The target is a Surface antigen domain-containing protein from Burkholderiaceae.

Target sequence: MHIRSSSYGRLGRLGRRQLQLAVCSVFLSYAAGSYAANLGFLMNTPISYMKQRDLQQLNRAARMALDSKQDGEALDWNNDGTGNSVHVEGTITPLNTRKDGDRSCRTLAIVAKAKGQTQTWAPTACKDDAPDSKWQLLKQ

Starting antibody Fv, numbered sequentially along each chain: VH: EVQLVESGGVLVKPGGSLKLSCAASGFDFDDHFMSWVRQTPEKRLEWVATIGNFLSNLYYTDDVKGRFTVSRDNARNNLFLQMSHLRSEDTGIYYCSRTPDDGDFDFWGRGTTLTVSS VL: DIQMTQSPTSLSVSVGETVTITCRISENINNYLAWYQQKEGKSPQLLVYAASNLADGVPSRFSGSGSGTQYSLKINSLQSEDFGNYYCQHNNNYPLTFGGGTKVEIK

In silico complex, binder last:
């Protein structure tokens, strides 16, 4: 199972000023573009400390939760074994399983913790009803 | 065998927009991170963007934030780079690259050339 | 951003000589360093990953070494096909950055 991640962050007092300045100059077009913004990787969030091996481990855990956990049932995950000196851990909880046309969709509540900070986000993934179809992230 | 084929590079005026494409084959595309790397006329290599294979793992070099958007279509094994507000310093050869777990670039396409000039 | 300084910028050498290229890094990158070779008119190709591991198909005359903030690529008994540009790159954290390159050319 591959690890995937989205990043959002909560910043301390000083980081909030930097984020607000960056958002005013850089992210105005993103608000209009309706992306799930990946603002956190610029702001010392748990995701910003993750290297590619960590992110693959998170993505693997996310797919495992989608395949094997009931709504409200958390899967614990961490970055043990990736070689990163920054420890990252958290949970992935599927929510709101539903049909959307010919596909099933689930929301994932993802929590990541590192260096005393917590980051939470909730992407939606969908899978066609066909056997062997793969989960794909629904673009917001 | 792994193949990566970039396309879409042309001459564009400053301020213009362009979308580059990369067709991938010979590996499980949706299990890999993918990247764009450019080479300047001075032969310097610059990482541009990386996109993860599932969750919204989007990373950009500072120079392109707000102007470039990397995206992928896993059903068709395509990687894209949407560029806007192009500048002369964006001129170069743009390579599509597979990015394994270690964050190095283990396979590179042949590149597509973008020239931003009046 | 992590700064990467390659030296030398260029080398003029003969076939059979031993070449060493050095990459100095502004902070510890914990062996998350790769080396690439680019021959004239071609795309870069991975030579070394994780500081010292040869990529598949790379001849054993190439070797990577180093740790912390200083790394080296060594080419023993250089062959005619080894002329070209060489780049180091770190992948310790984003943003990813490359060294400025080293041109290895025939004397």
């Amino acid at each position: 199972m591959h690890i995937r991640s989205s990043s959002y962050g909560r910043l301390g007092r000083l980081g909030r000023r930097q984020l607000q300045l960056a958002v005013c100059s850089v992210f105005l077009s993103y608000a209009a573009g309706s992306y799930a913004a990946n603002l956190g990787f610029l702001m010392n969030t748990p995701i910003s400390y993750m290297k590619q091996r960590d992110l693959q481990q998170l993505n693997r855990a996310a797919r495992m939760a989608l395949d094997s956990k009931q709504d409200g049932e958390a899967l614990d995950w961490n970055n043990d074994g990736t070689g990163n000196s920054v420890h990252v851990e958290g949970t992935i909880t599927p929510l709101n399983t539903r049909k959307d046309g010919d596909r099933s969709c689930r929301t994932l509540a993802i929590v990541a913790k590192a260096k005393g900070q917590t980051q939470t986000w909730a992407p939606t993934a969908c899978k066609d009803d066909a056997p062997d179809s793969k989960w794909q992230l629904l673009k917001q | 065998e792994v193949q990566l084929v970039e396309s879409g590079g042309v001459l564009v005026k400053p301020g213009g927009s362009l979308k580059l494409s990369c067709a991938a084959s010979g590996f499980d595309f949706d299990d890999h991170f993918m990247s764009w790397v450019r080479q300047t006329p001075e032969k310097r290599l610059e990482w541009v963007a990386t996109i993860g294979n599932f969750l919204s793992n989007l990373y950009y070099t500072d120079d392109v934030k707000g102007r470039f958007t990397v995206s992928r279509d896993n059903a068709r094994n395509n990687l894209f780079l949407q560029m806007s507000h192009l500048r002369s310093e964006d001129t170069g050869i743009y390579y599509c690259s597979r990015t394994p777990d270690d964050g190095d670039f283990d396979f590179w396409g042949r590149g597509t050339t973008l020239t931003v000039s009046s | 951003d992590i700064q990467m300084t390659q030296s030398p910028t260029s080398l003029s050498v003969s076939v059979g000589e031993t070449v060493t290229i050095t990459c100095r890094i502004s902070e510890n990158i914990n062996n998350y360093l790769a080396w690439y070779q680019q021959k004239e008119g071609k795309s870069p190709q991975l030579l070394v990953y994780a500081a010292s591991n040869l990529a598949d198909g790379v001849p054993s005359r190439f070797s990577g070494s180093g740790s912390g903030t200083q790394y080296s690529l060594k080419i023993n008994s250089l062959q005619s096909e080894d002329f070209g540009n060489y780049y180091c790159q770190h992948n310790n954290n984003y943003p990813l950055t490359f060294g400025g390159g080293t041109k290895v050319e025939i004397k």

All structures here are models, so every effect on binding is a prediction rather than a measurement.

## Mutant 1

Heavy F54→I was disfavored by the calculation, and the starting design remained the incumbent. In CDR-H2, the phenylalanine had rested against target N59, A62, R63, L66, A125, W135 and Q136. The isoleucine variant could not be placed reliably, perhaps because a smaller side chain covered too little of that patch in this background.

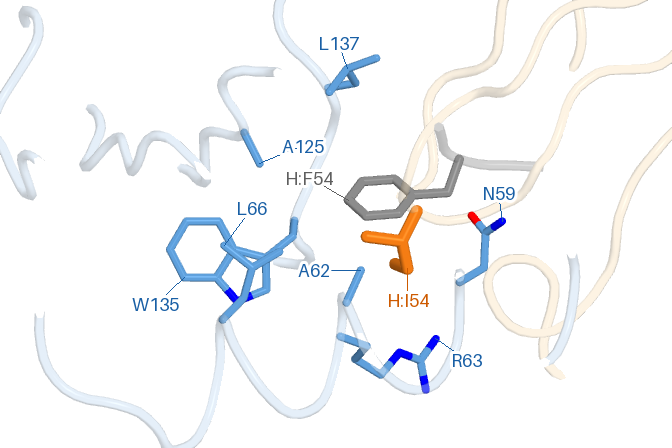
Heavy F54→I near target N59, A62, R63, L66 and W135, with the old side chain gray, the new one orange and target residues blue. The close-ups each come from a single predicted structure, whose polar contacts are dashed; the text counts only contacts that most of the models share.

## Mutant 2

Light L96→W was expected to enhance affinity and became the incumbent. The CDR-L3 leucine had made no consistent target contact, while tryptophan just grazed target Q52. So faint a touch explains little, and the accompanying shift in pose may have mattered more.

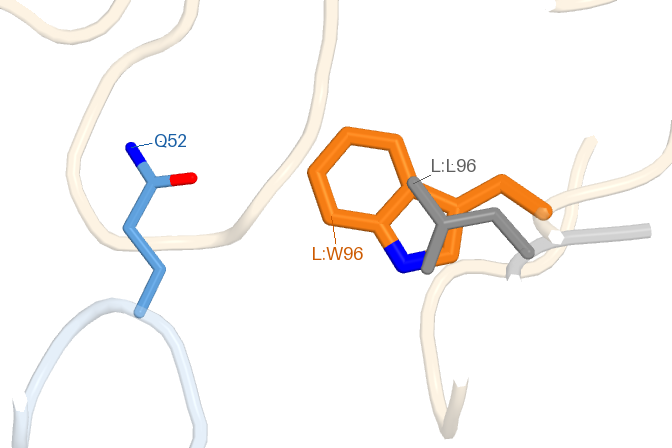
Light L96→W beside target Q52.

## Mutant 3

With heavy N53→I, predicted affinity was lower, so the mutation was dropped. This CDR-H2 asparagine had hydrogen-bonded to target Q56 and N59, and the mutant had no dependable binding mode. A branched hydrocarbon may have fitted poorly against those polar helix residues.

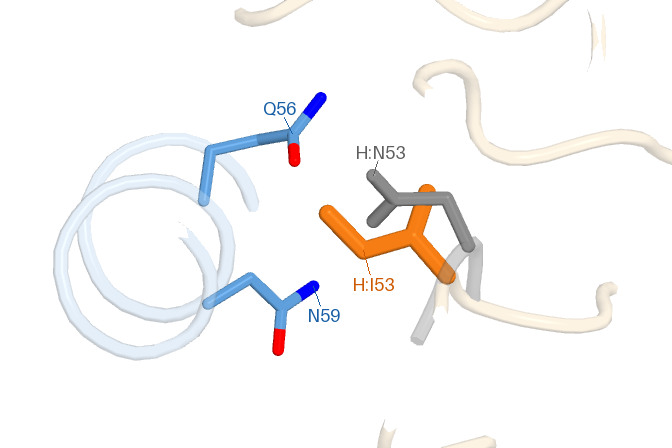
Heavy N53→I laid onto the earlier pose, with target Q56 and N59.

## Mutant 4

Heavy N57→Q made the modelled interaction much stronger and joined light W96 in the incumbent. The CDR-H2 asparagine had by then only brushed target L55. Glutamine packed against it and hydrogen-bonded to target N59, plausibly because an extra methylene extended the amide's reach. The pose also moved, adding a backbone hydrogen bond from heavy D30 to target R63 and a salt bridge from heavy D101 to target R53.

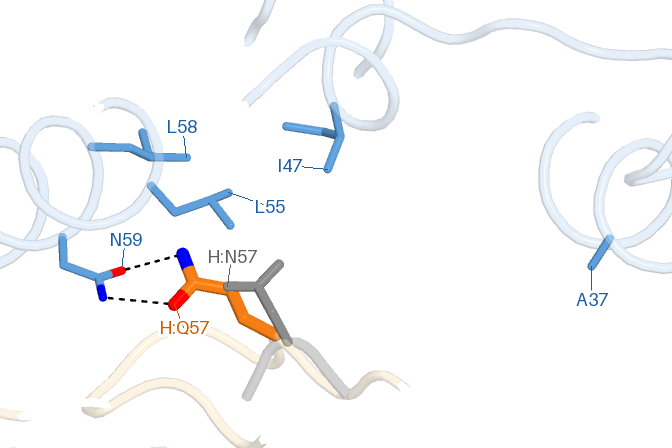
Heavy N57→Q with target A37, I47, L55, L58 and N59.

## Mutant 5

Heavy F54→I, now on the updated incumbent, was strongly disfavored and not kept. The ring had lain against target N59, A62, R63, L66, W135, Q136 and L137, and again no reliable pose emerged without it. This background, too, seemed to depend on that broad packing.

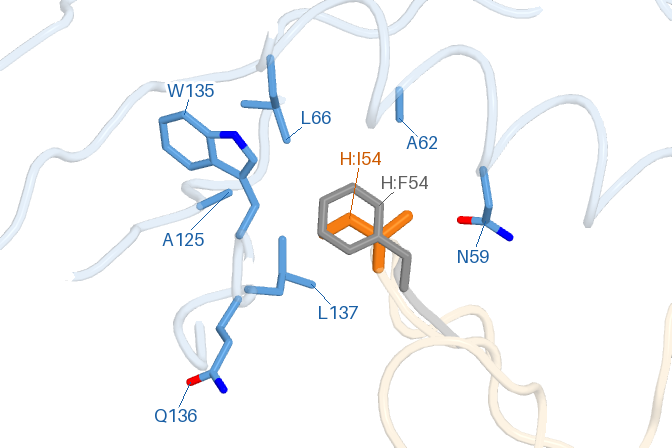
Heavy F54→I among target N59, A62, L66, W135, Q136 and L137.

## Mutant 6

Heavy N53→P left predicted affinity about the same, and the incumbent stayed. Asparagine had hydrogen-bonded to target N59 and, through backbone, to R63; proline made a backbone hydrogen bond to N59. In the shifted pose, heavy D31 gained a salt bridge to target R63 and light W96 packed against target Q52. Meanwhile heavy F54 left target N59 and L137, and heavy D101 lost its backbone bond to target R53. The amide was apparently dispensable, suggesting that isoleucine's problem had been shape.

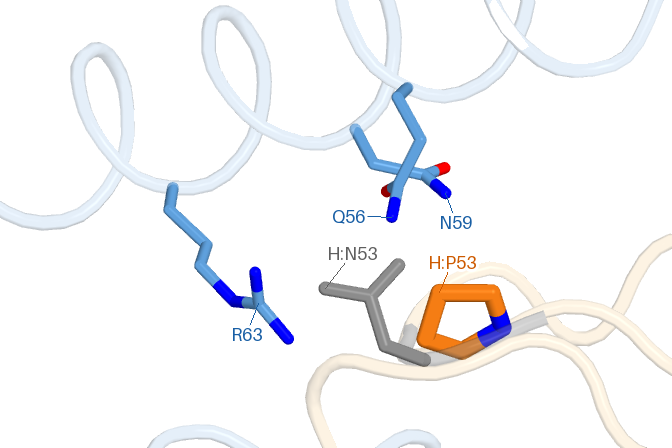
Heavy N53→P with target Q56, N59 and R63.

## Mutant 7

The calculation was essentially indifferent to heavy P100→T, which was not adopted. The CDR-H3 proline had scarcely met target Q52, whereas threonine made a backbone hydrogen bond to it. Light Y94 also bonded to Q52, and heavy D30 formed a salt bridge with target R63. Losing the heavy T99 bond to Q52 and the heavy D101 salt bridge to target R53 may have cancelled these gains.

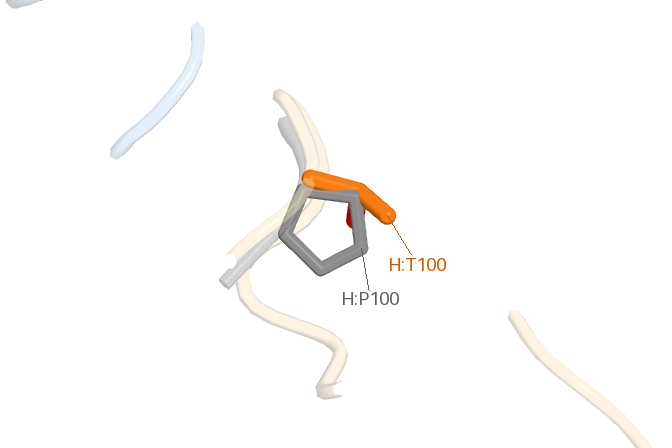
Heavy P100→T, with no target residue near enough to draw.

## Mutant 8

Heavy D30→S/F33→M/D102→T was expected to reduce affinity sharply and was discarded. Heavy D30 and D102 had formed salt bridges with target K134 and R53, respectively, while heavy F33 in CDR-H1 had packed against target Q52, L55 and Q56. No trustworthy pose remained. Removing both charge pairing and a rigid packing surface could explain this, but no single mutation could be blamed.

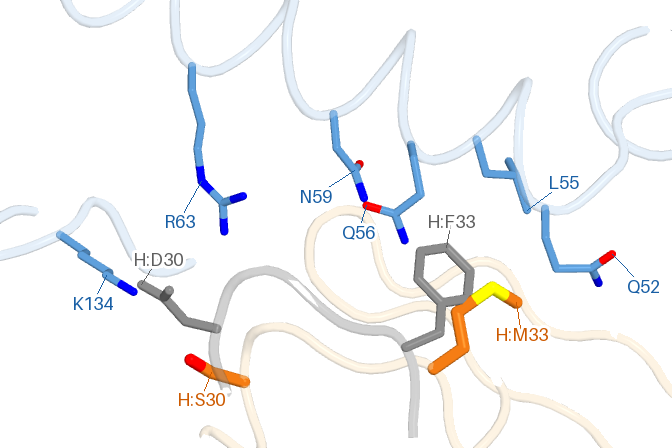
Heavy F33→M and D30→S with target Q52, L55, Q56, N59, R63 and K134.

## Mutant 9

For heavy D30→Y/D31→W/L55→H, the modelled interaction became much weaker, leaving the incumbent in place. The CDR-H1 aspartates had engaged target Q56, R63 and K134, and heavy L55 in CDR-H2 had sat against target L58, A62 and I110. The mutant's placement was uncertain. Bulky rings beside basic residues, a polar histidine on a hydrophobic patch, or both may have been responsible.

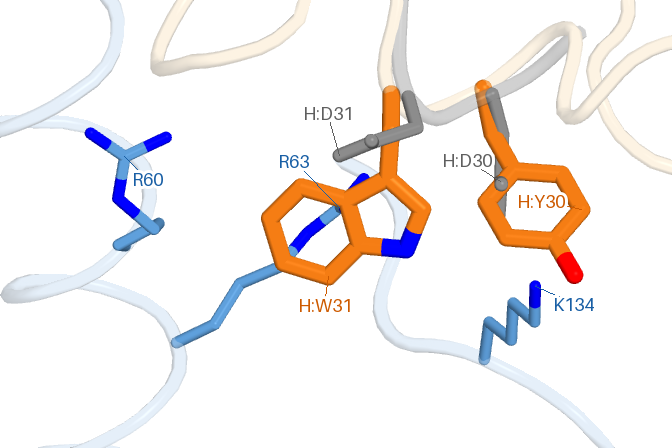
Heavy D31→W and D30→Y laid onto the earlier pose, with target R60, R63 and K134.

## Mutant 10

Heavy D30→G/F54→I/light Y32→S gave far lower predicted affinity and was set aside. It removed the acid paired with target K134, the ring lying near target L66 and W135, and the CDR-L1 tyrosine packed against target K51. No convincing pose was found. Since heavy F54→I alone had already done similar harm, this revealed little about the other mutations.

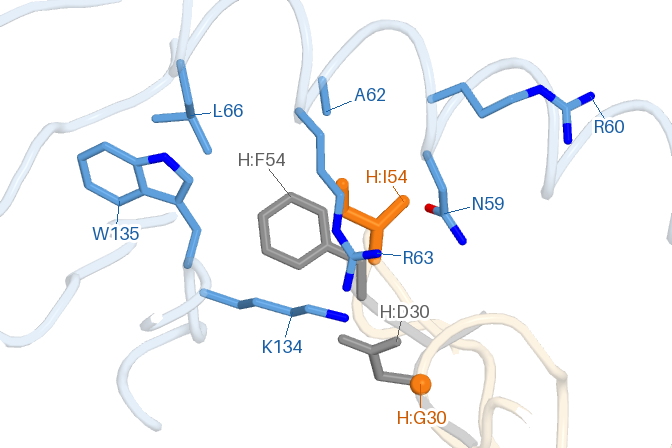
Heavy F54→I and D30→G laid onto the earlier pose, with target N59, R60, A62, R63, L66, K134 and W135.

## Mutant 11

The calculation strongly disfavored heavy D30→W/D31→Q/F54→Y, so the incumbent stood. The aspartates had contacted target Q56, R63 and K134, and the phenylalanine had covered the patch around target L66. The mutant did not settle into a credible pose. Tyrosine preserved the ring, but its hydroxyl and the loss of the acids could not be judged separately.

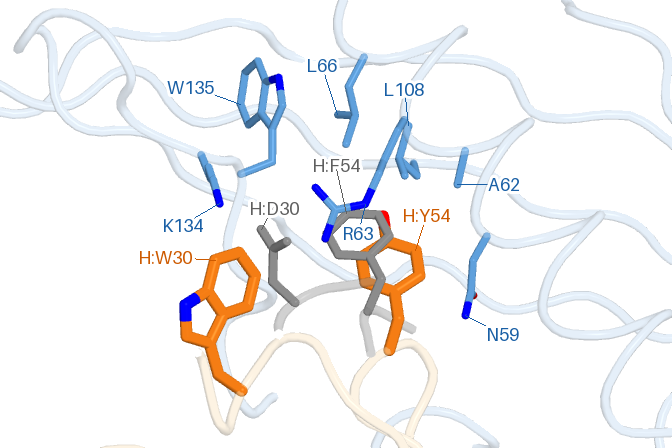
Heavy F54→Y and D30→W near target A62, R63, L66, K134 and W135.

## Mutant 12

Predicted affinity fell with heavy D28→R/D30→E/light Y32→E, which was not retained. Both CDR-H1 aspartates had formed salt bridges with target K134. Heavy R28 instead brought positive charge close to that lysine, a likely penalty, and heavy E30 kept only the backbone bond to target R63. Light E32 traded packing on target K51 for a salt bridge to target R53, but heavy D101 lost its own salt bridge and packing there. Heavy L55 also came away from target A62.

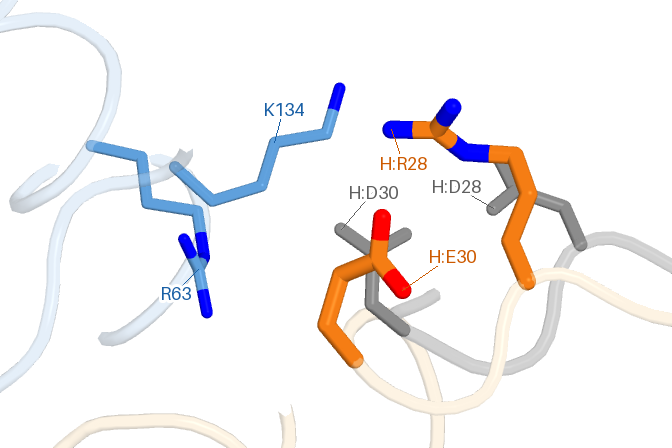
Heavy D30→E and D28→R with target R63 and K134.

## Mutant 13

Heavy Y59→E greatly weakened the modelled interaction and went no further. The CDR-H2 tyrosine had packed against target L55, and the glutamate variant could not be positioned with confidence. A carboxylate is costly to strip of water and was probably a poor partner for leucine.

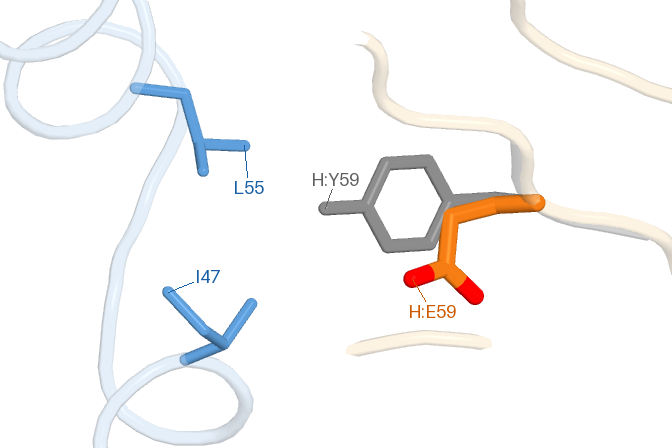
Heavy Y59→E laid onto the earlier pose, with target I47 and L55.

## Mutant 14

Heavy G103→Y was expected to reduce affinity greatly and was left out. The CDR-H3 glycine had only skimmed target Q52, and tyrosine found no lasting contact. Heavy D101 lost its backbone bond and salt bridge to target R53. Around target R63, heavy D31 gained a salt bridge while heavy N53 lost a backbone bond. The added bulk may have distorted the loop.

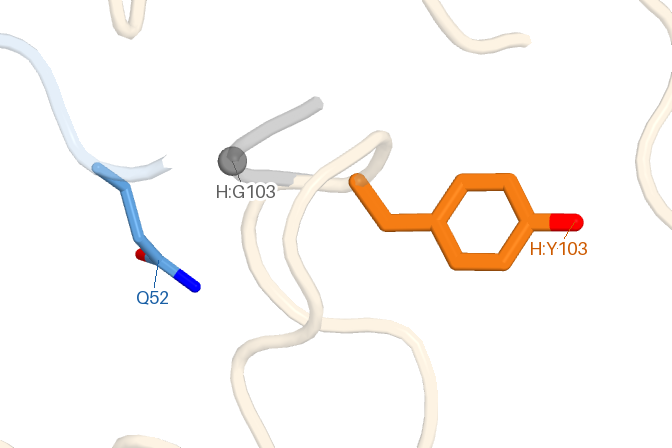
Heavy G103→Y beside target Q52.

## Mutant 15

With heavy G103→R, predicted affinity was much lower, and the incumbent was unchanged. Arginine also made no stable target contact, and heavy D101 lost the same bonds to target R53. Such different side chains having the same effect suggested that glycine's small size or backbone freedom helped position D101.

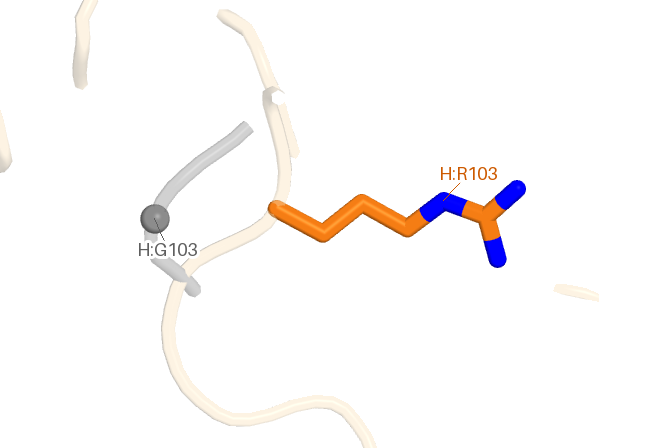
Heavy G103→R, with the old binder laid onto the new pose and no target residue near enough to draw.

## Mutant 16

Heavy F54→I/P100→T/D102→W was favored by the calculation and became the incumbent. Heavy I54 packed only against target R63, and heavy T100 made a backbone hydrogen bond to target Q52. Heavy W102 replaced a salt bridge with packing on target R53, a contact that suits an aromatic ring and an arginine.

Heavy D30 and D31 gained salt bridges to target R63, and heavy F33 reached target N59. Lost were the heavy D28 salt bridge to target K134, the heavy N53 backbone bond to R63 and heavy Q57's packing on target L55. Alone, F54→I had been disfavored and P100→T neutral. That made W102 a tempting explanation, but it was never tested singly, so the predicted gain belonged to the combination.

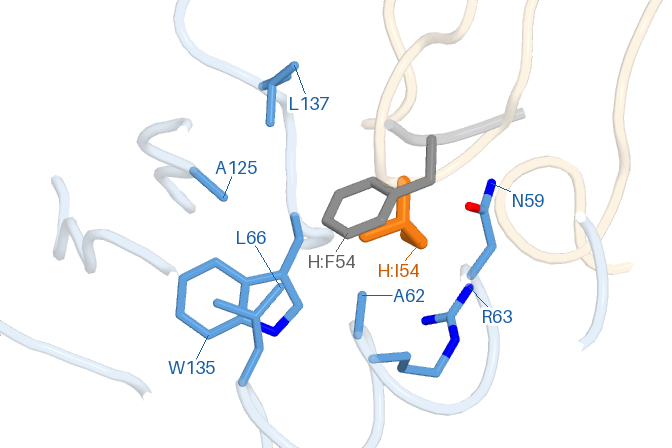
Heavy F54→I with target N59, A62, R63, L66, A125, W135 and L137.

## The resulting design

The best design overall carried heavy F54→I/N57→Q/P100→T/D102→W/light L96→W. Its interface was confidently modelled, and its predicted affinity was far higher than at the start.

Final sequence: VH: EVQLVESGGVLVKPGGSLKLSCAASGFDFDDHFMSWVRQTPEKRLEWVATIGNILSQLYYTDDVKGRFTVSRDNARNNLFLQMSHLRSEDTGIYYCSRTTDWGDFDFWGRGTTLTVSS VL: DIQMTQSPTSLSVSVGETVTITCRISENINNYLAWYQQKEGKSPQLLVYAASNLADGVPSRFSGSGSGTQYSLKINSLQSEDFGNYYCQHNNNYPWTFGGGTKVEIK

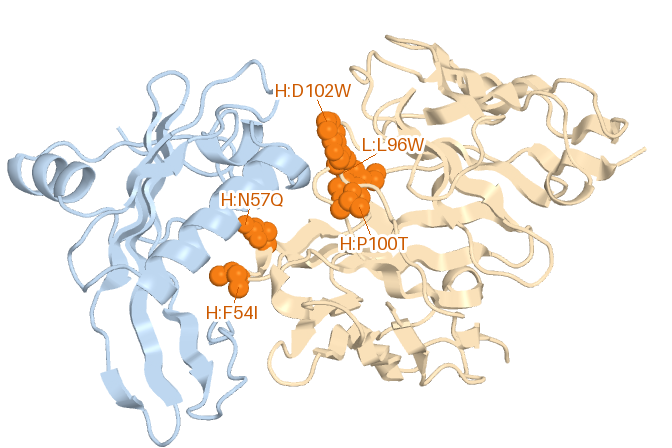
The final complex, with the target pale blue, the binder pale orange and side chains that differ from the start as orange spheres.

## What the predictions favored

The modelled interface centered on the target helix from Q52 to R63. Its hydrophobic face suited nonpolar packing: heavy F33 and Y59 against target L55, and heavy L55 against target L58, A62 and I110. Target N59 suited hydrogen-bonding partners, especially glutamine at heavy 57, with asparagine or proline tolerated at heavy 53.

Acids at heavy 30, 31 and 101 ended up paired with target R63 and R60. Aromatics at light 32, light 96 and heavy 102 packed against target K51, Q52 and R53, respectively. Heavy 54 preferred phenylalanine to isoleucine as a single change, with isoleucine favored only alongside heavy T100 and W102.

The predictions argued against isoleucine at heavy 53, glutamate at heavy 59 and bulky replacements for heavy G103. On weaker evidence from combined mutations, they also disfavored replacing heavy D30 or placing positive charge beside target K134.